Side-chain preferences of a minibinder against an actinomycete ribulose 1,5-bisphosphate carboxylase

The target is ribulose 1,5-bisphosphate carboxylase from Actinomycetes, possibly a single domain of it. Its site combines a largely nonpolar strand surface, a neighboring helical stretch and a proline-rich loop, which a 64-residue minibinder meets mainly through its third helix. All structures and binding outcomes described here come from computation, and none is measured.

Target sequence: MPALIVRYEVVPEHVDDIVEAVEVAFAAANERQPEGIRWTYWQGPGDTEFGAILELADGVENPLPGIAAARGVQEAIAKAVAGEPPTPKHVTVIGSYGPGRSSAGV

Starting binder sequence: NPPTTPDEILEEAKRILRELMDKMSPEEALEEFKKSEFFRYYSFILFFFIPALLRLVEERAKEQ

Here is the predicted structure of the unmutated complex.
Amino acid sequence: MPALIVRYEVVPEHVDDIVEAVEVAFAAANERQPEGIRWTYWQGPGDTEFGAILELADGVENPLPGIAAARGVQEAIAKAVAGEPPTPKHVTVIGSYGPGRSSAGV
Amino acid sequence: NPPTTPDEILEEAKRILRELMDKMSPEEALEEFKKSEFFRYYSFILFFFIPALLRLVEERAKEQ
């Protein structure tokens, strides 16, 4: 299964901008329900480090360029990054486990 | 020979975007690039290079 990972640092004054952009993008993705992808975003313990993994099922085209709020994340990164823009890495997912979509438990 | 590594894909994308910016404004060039067959074919990775492409657009716009 093809996957891409990205990791970057942002200047402290833009941390909230990234968090908000990611929240908006994931709300849009959850509404659109694109098929054949798994998208996970994380923030590091020091607040200024961020990263993501995008997994695509074989033959699935990346749907994120068609989601305006997802493009908004990339625009926010361009403004926020400390130093050079992030370089994605190709990885192969060799294992994944989870109970599926998080329940909205009480 | 087609690009195969992420760095090769980015360098080809920059080359295409620069050619477009020779013909139109940097902002128009980026929008036109995102419609190209090249962007569509490599969209799985080029999406994550958008911040680098935006810096190239900004640098060209400053030279105007």

Each mutant is made from the incumbent, the best design so far, and compared with it. Edits always refer to the binder and are carried forward only where stated.

Phe47Thr replaces a ring that lies against target Leu64, Pro65, Ala70, Arg71 and Gln74, at a residue that also forms a backbone hydrogen bond to Gln74. The mutant ranks far worse. It has no reliable modelled placement, probably because threonine is too small to fill this part of the site.

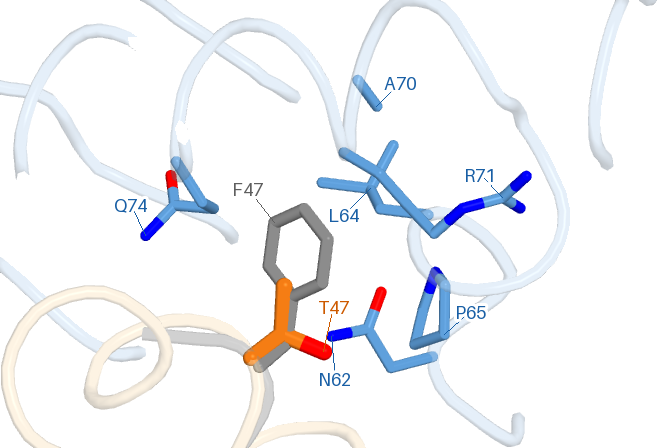
Phe47Thr is overlaid on the earlier pose, with the old side chain gray, the new one orange and target residues, including Leu64, Pro65 and Gln74, blue. These views use one predicted model apiece and draw its polar contacts as dashes; the discussion ignores those that don't recur across predictions.

Phe49Leu alters a residue resting on target Thr87 and Pro88. Predicted binding is stronger, and the mutant becomes the incumbent. Leucine keeps these contacts while binder Phe48 gains target Val6, suggesting that a less bulky neighbor lets that ring settle against the strand.

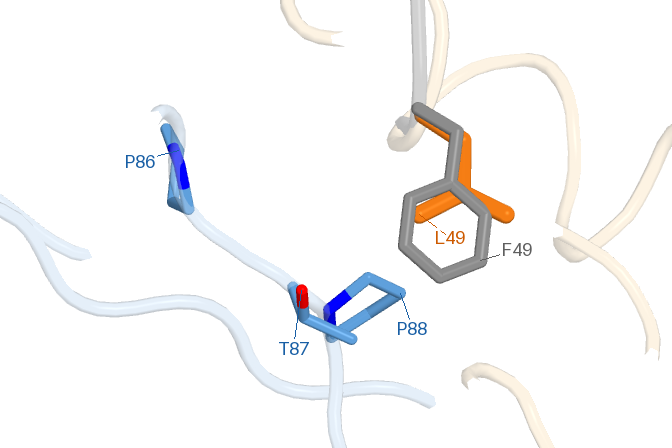
Phe49Leu is shown beside target Pro86, Thr87 and Pro88.

Phe47Asn puts an amide in place of the ring lying between target Leu64 and Gln74. Predicted affinity falls sharply. The calculation again settles on no dependable pose, consistent with a need for a large nonpolar group here.

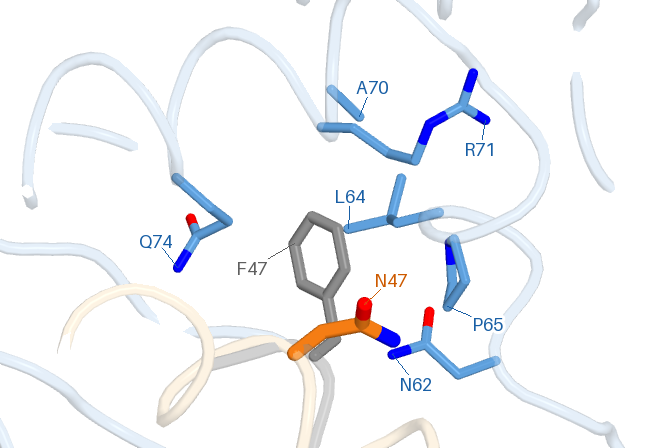
Phe47Asn is overlaid on the earlier pose near target Leu64, Ala70 and Gln74.

Phe39Tyr adds a hydroxyl to a ring that contacts target Pro65. The calculation disfavors it. Tyrosine finds no stable partner, and although binder Phe44 gains target Asn62, the binder loses its hydrogen bond to that residue and its contacts with Ala3 and Val6. The hydroxyl may fit poorly enough to shift the helix.

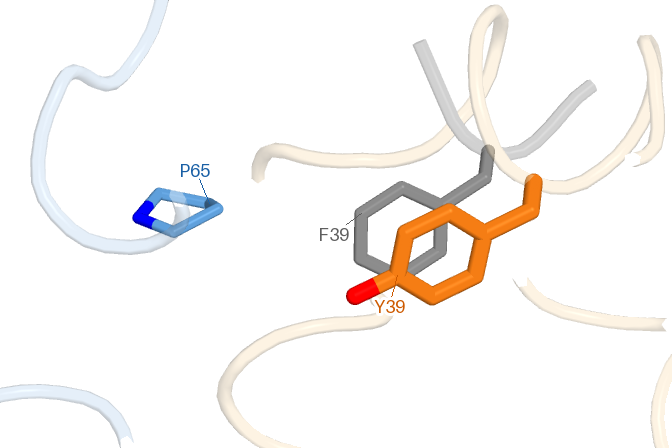
Phe39Tyr is shown with target Pro65.

Phe44Leu/Phe48Asn changes the rings covering the target's strands, the former on Ala3, Leu4, Leu54 and Leu56, the latter on Leu4, Val6, Leu54 and Pro88. The pair ranks far worse. No trustworthy pose emerges; lost nonpolar coverage is a likely cause, but this mutant cannot apportion it between the edits.

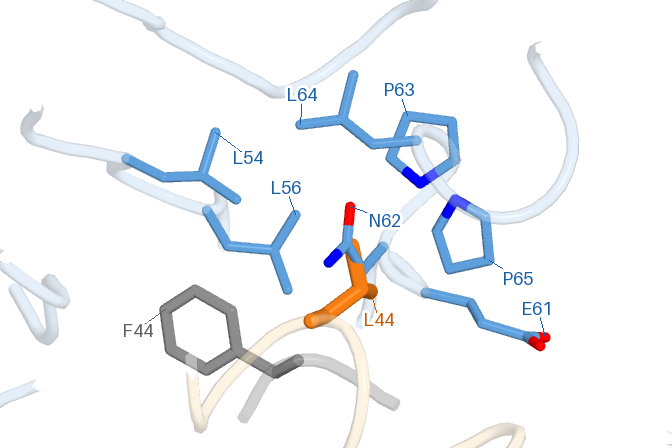
Phe44Leu is overlaid on the earlier pose near target Leu54, Leu56 and Asn62.

Ile45Ala/Ile50Leu edits one isoleucine touching target Leu4 and His90 and another touching Gln74. Predicted affinity rises, and both edits are kept. Binder Ala45 only grazes target Leu4 and Pro88, Leu50 stays on Gln74, and Phe47 loses Arg71. These contacts do not explain the gain.

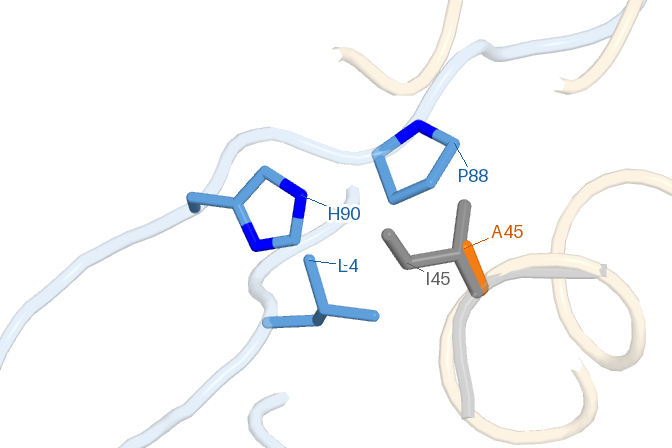
Ile45Ala is shown with target Leu4, Pro88 and His90.

Leu49Asp introduces a charge where leucine meets target Thr87 and Pro88. The edit is predicted to be harmful. Aspartate retains only Pro88, and binder Phe48 loses target Val6, though Phe47 regains Arg71. A short carboxylate is presumably a poor cover for this loop.

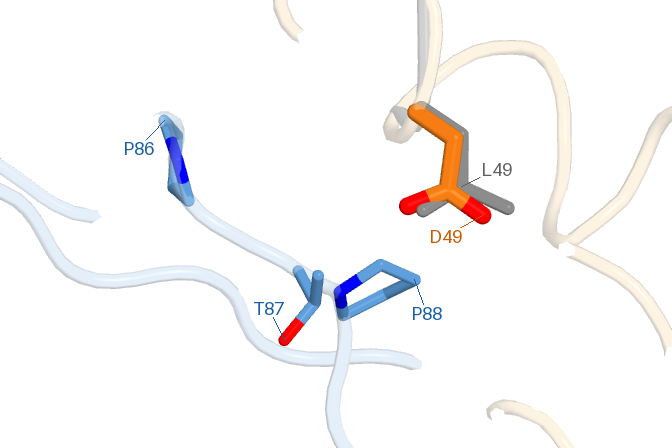
Leu49Asp is shown against target Pro86, Thr87 and Pro88.

Lys34Glu reverses a positive charge on the binder's second helix, close to target Arg71. This mutant ranks better and takes over as the incumbent. Glutamate forms a salt bridge with the arginine, so the gain plausibly comes from turning repulsion into attraction.

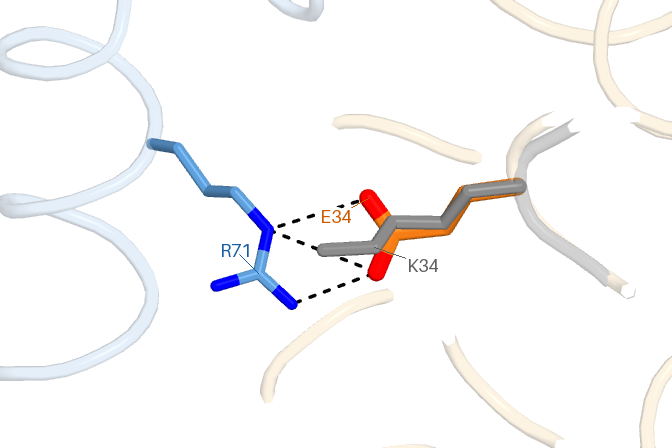
Lys34Glu is shown with target Arg71.

Ser43Leu/Ala52Met enlarges a serine that has a backbone hydrogen bond to target Asn62 and an alanine that sits on Pro85. Predicted binding is much weaker. Methionine remains on Pro85, while leucine contacts target Asn62 and Pro65 without the hydrogen bond. Binder Arg55 gains target Ala78, but Phe39 leaves Pro65. Crowding near that proline is possible, although neither edit is tested alone.

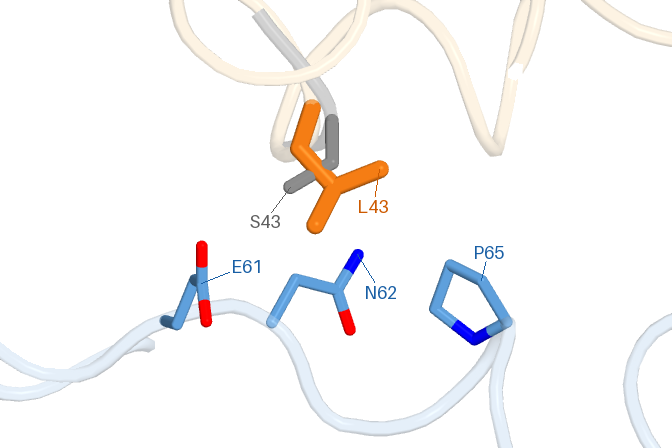
Ser43Leu is shown near target Glu61, Asn62 and Pro65.

Asp7Glu/Leu54Ile lengthens a first-helix residue that scarcely reaches target Thr87 and reshapes a third-helix residue lying on Glu75 and Ala78. The calculation favors the pair, which is carried forward. Binder Glu7 now rests against Thr87, Ile54 keeps the leucine's partners, and Arg55 gains target Ala78. Either edit, or both, may improve packing at the rim.

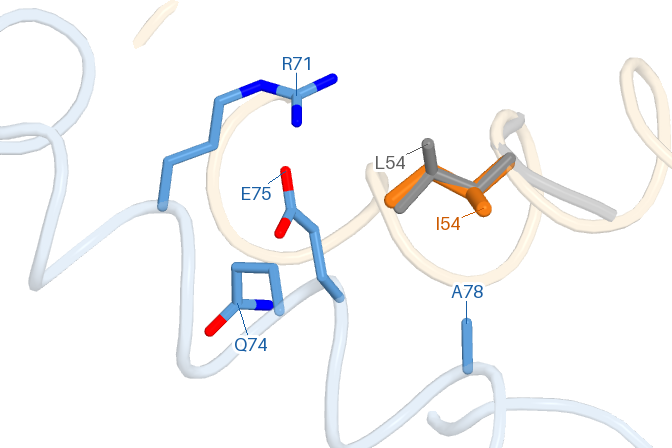
Leu54Ile is shown with target Gln74, Glu75 and Ala78.

Glu34Gln/Arg40Pro removes the charges that form salt bridges with target Arg71 and Glu61, respectively. The result ranks far below the incumbent. Both new residues make only marginal contact, and binder Phe48 loses target Val6 as Phe47 regains Arg71. The missing bridges probably matter, and proline may also strain the third helix.

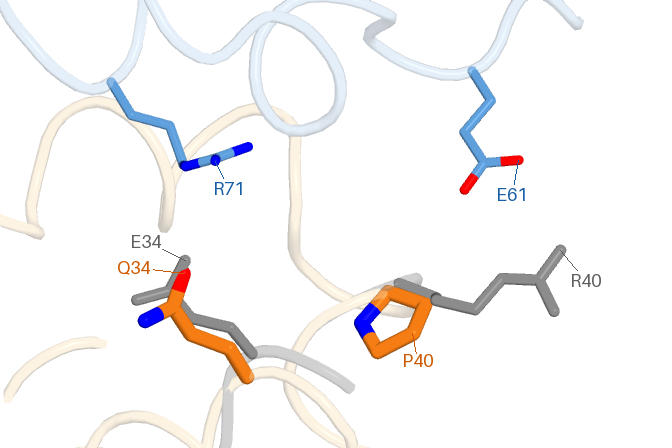
Arg40Pro and Glu34Gln are shown with target Glu61 and Arg71.

Ser43Thr/Phe44His changes the serine bonded to target Asn62 and the ring now spanning Pro2, Ala3, Leu4, Leu54 and Leu56. Predicted affinity falls. Histidine keeps only Leu4, and threonine trades the hydrogen bond for contact with target Pro65. Binder Phe39 leaves that proline, while Phe47 picks up target Arg71. Both a more polar ring and added bulk beside it could contribute.

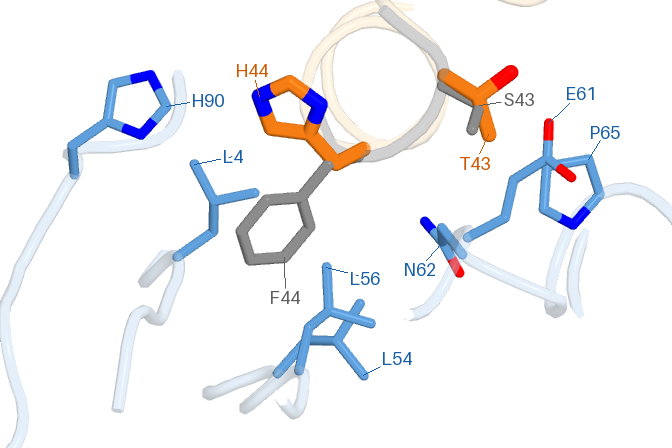
Phe44His and Ser43Thr are shown near target Leu4, Leu56, Asn62 and Pro65.

Phe48Asn, now made alone, replaces the ring on target Leu4, Val6, Leu54 and Pro88. It ranks worse. Asparagine reaches only Pro88, apparently leaving the nonpolar strand residues uncovered. The larger penalty of the earlier pair hints that Phe44Leu also carries a cost, though the backgrounds differ.

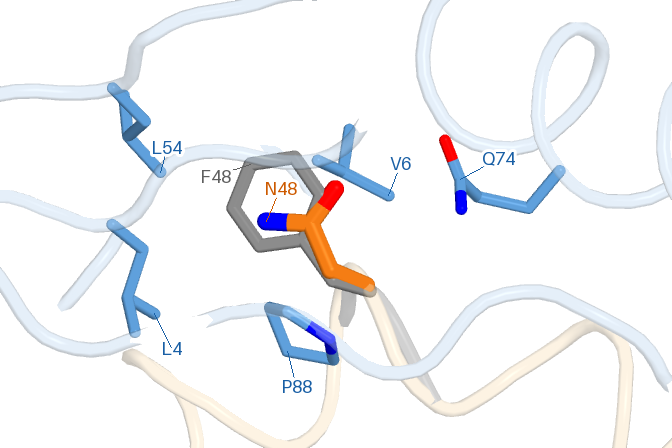
Phe48Asn is shown with target Leu4, Val6, Leu54 and Pro88.

Pro51Ile exchanges a proline seated among target Gln74, Ile77, Ala78 and Pro85. It is strongly disfavored by the calculation. Isoleucine keeps those partners and adds Pro86, yet binder Glu7 and Leu49 lose target Thr87, and Arg55 loses Pro85. The larger residue may wedge the surfaces apart or alter a helix shape set by proline.

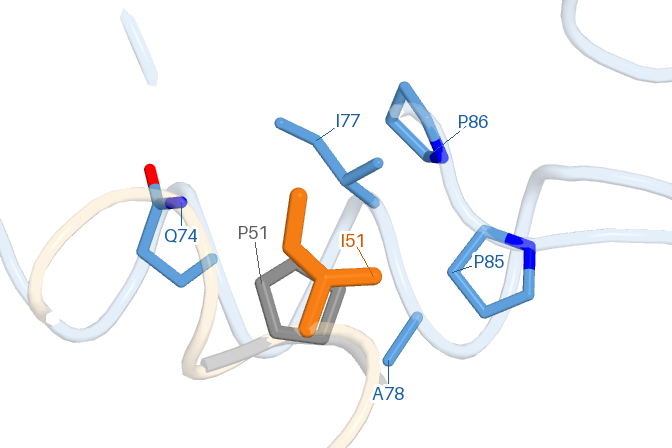
Pro51Ile is shown among target Gln74, Ile77, Ala78 and Pro85.

Phe47Ala/Arg55Met removes the ring on target Leu64, Pro65, Ala70 and Gln74, along with an arginine that hydrogen-bonds to the target backbone at Ala78, Val81 and Gly83. Predicted binding is far weaker. No credible pose remains. Earlier edits at position 47 suggest that losing the ring could suffice, so the cost of methionine is unresolved.

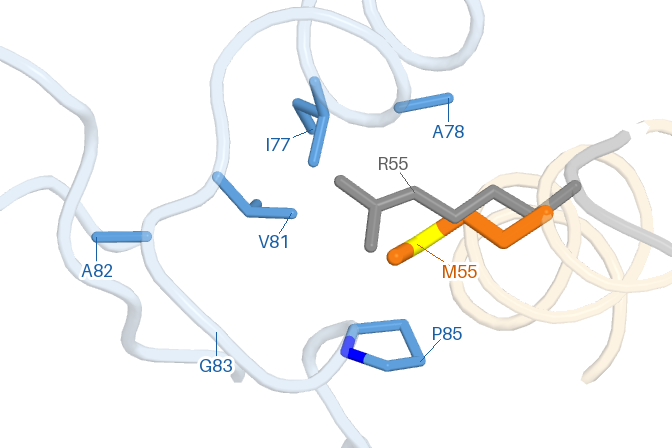
Arg55Met is shown near target Ala78, Val81, Gly83 and Pro85.

Leu49Ala shortens the side chain on target Thr87 and Pro88. The mutant ranks worse. As with aspartate, only Pro88 is retained, binder Phe48 loses target Val6, and Phe47 regains Arg71. The resemblance suggests that insufficient nonpolar reach is costly even without a charge.

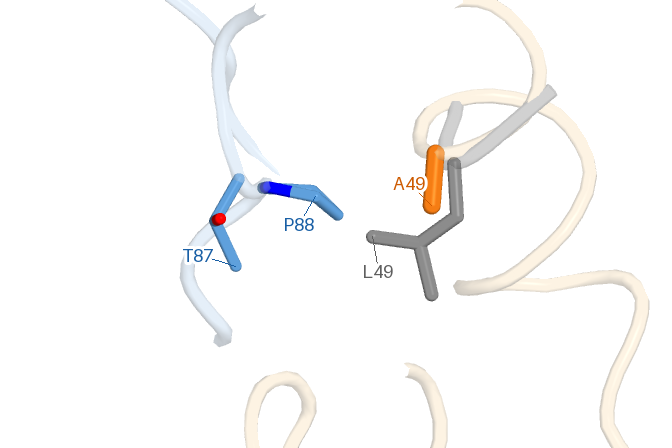
Leu49Ala is shown beside target Thr87 and Pro88.

The best design overall carries Asp7Glu/Lys34Glu/Ile45Ala/Phe49Leu/Ile50Leu/Leu54Ile. It ranks far better than the start, and its interface is predicted with confidence.

Its sequence is: NPPTTPEEILEEAKRILRELMDKMSPEEALEEFEKSEFFRYYSFALFFLLPALIRLVEERAKEQ

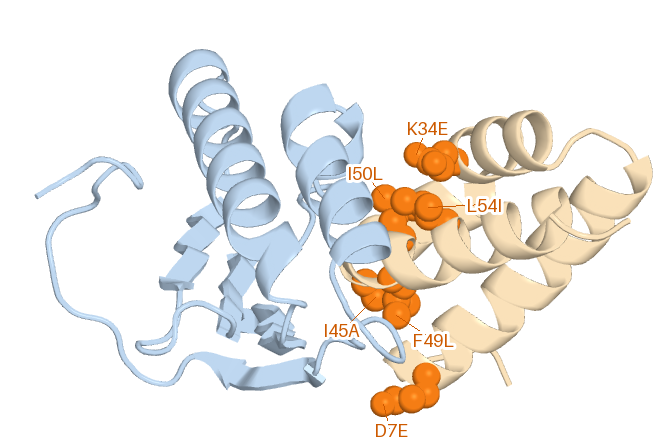
The whole final complex is shown with the target pale blue, the binder pale orange and the side chains that differ from the start as orange spheres.

Against this target, the predictions favor an aromatic core on the binder's third helix, with Phe47 on the target's helical stretch, Phe44 and Phe48 over its strands, and Phe39 on its Pro65. Beside that core, fit appears to matter more than bulk: leucine is preferred to phenylalanine, alanine or aspartate at binder position 49, and proline to isoleucine at 51. At the rim, the calculation favors Glu34 opposite target Arg71. The best design also retains binder Arg40 against Glu61, Ser43 against Asn62 and Arg55 against the target backbone, although these are tested only in paired edits, as are Phe44 and the adopted Glu7, Ala45, Leu50 and Ile54. The predictions argue against small or polar replacements for the core rings, a hydroxyl on Phe39, enlarging positions 43 and 52 together, and giving up both salt bridges.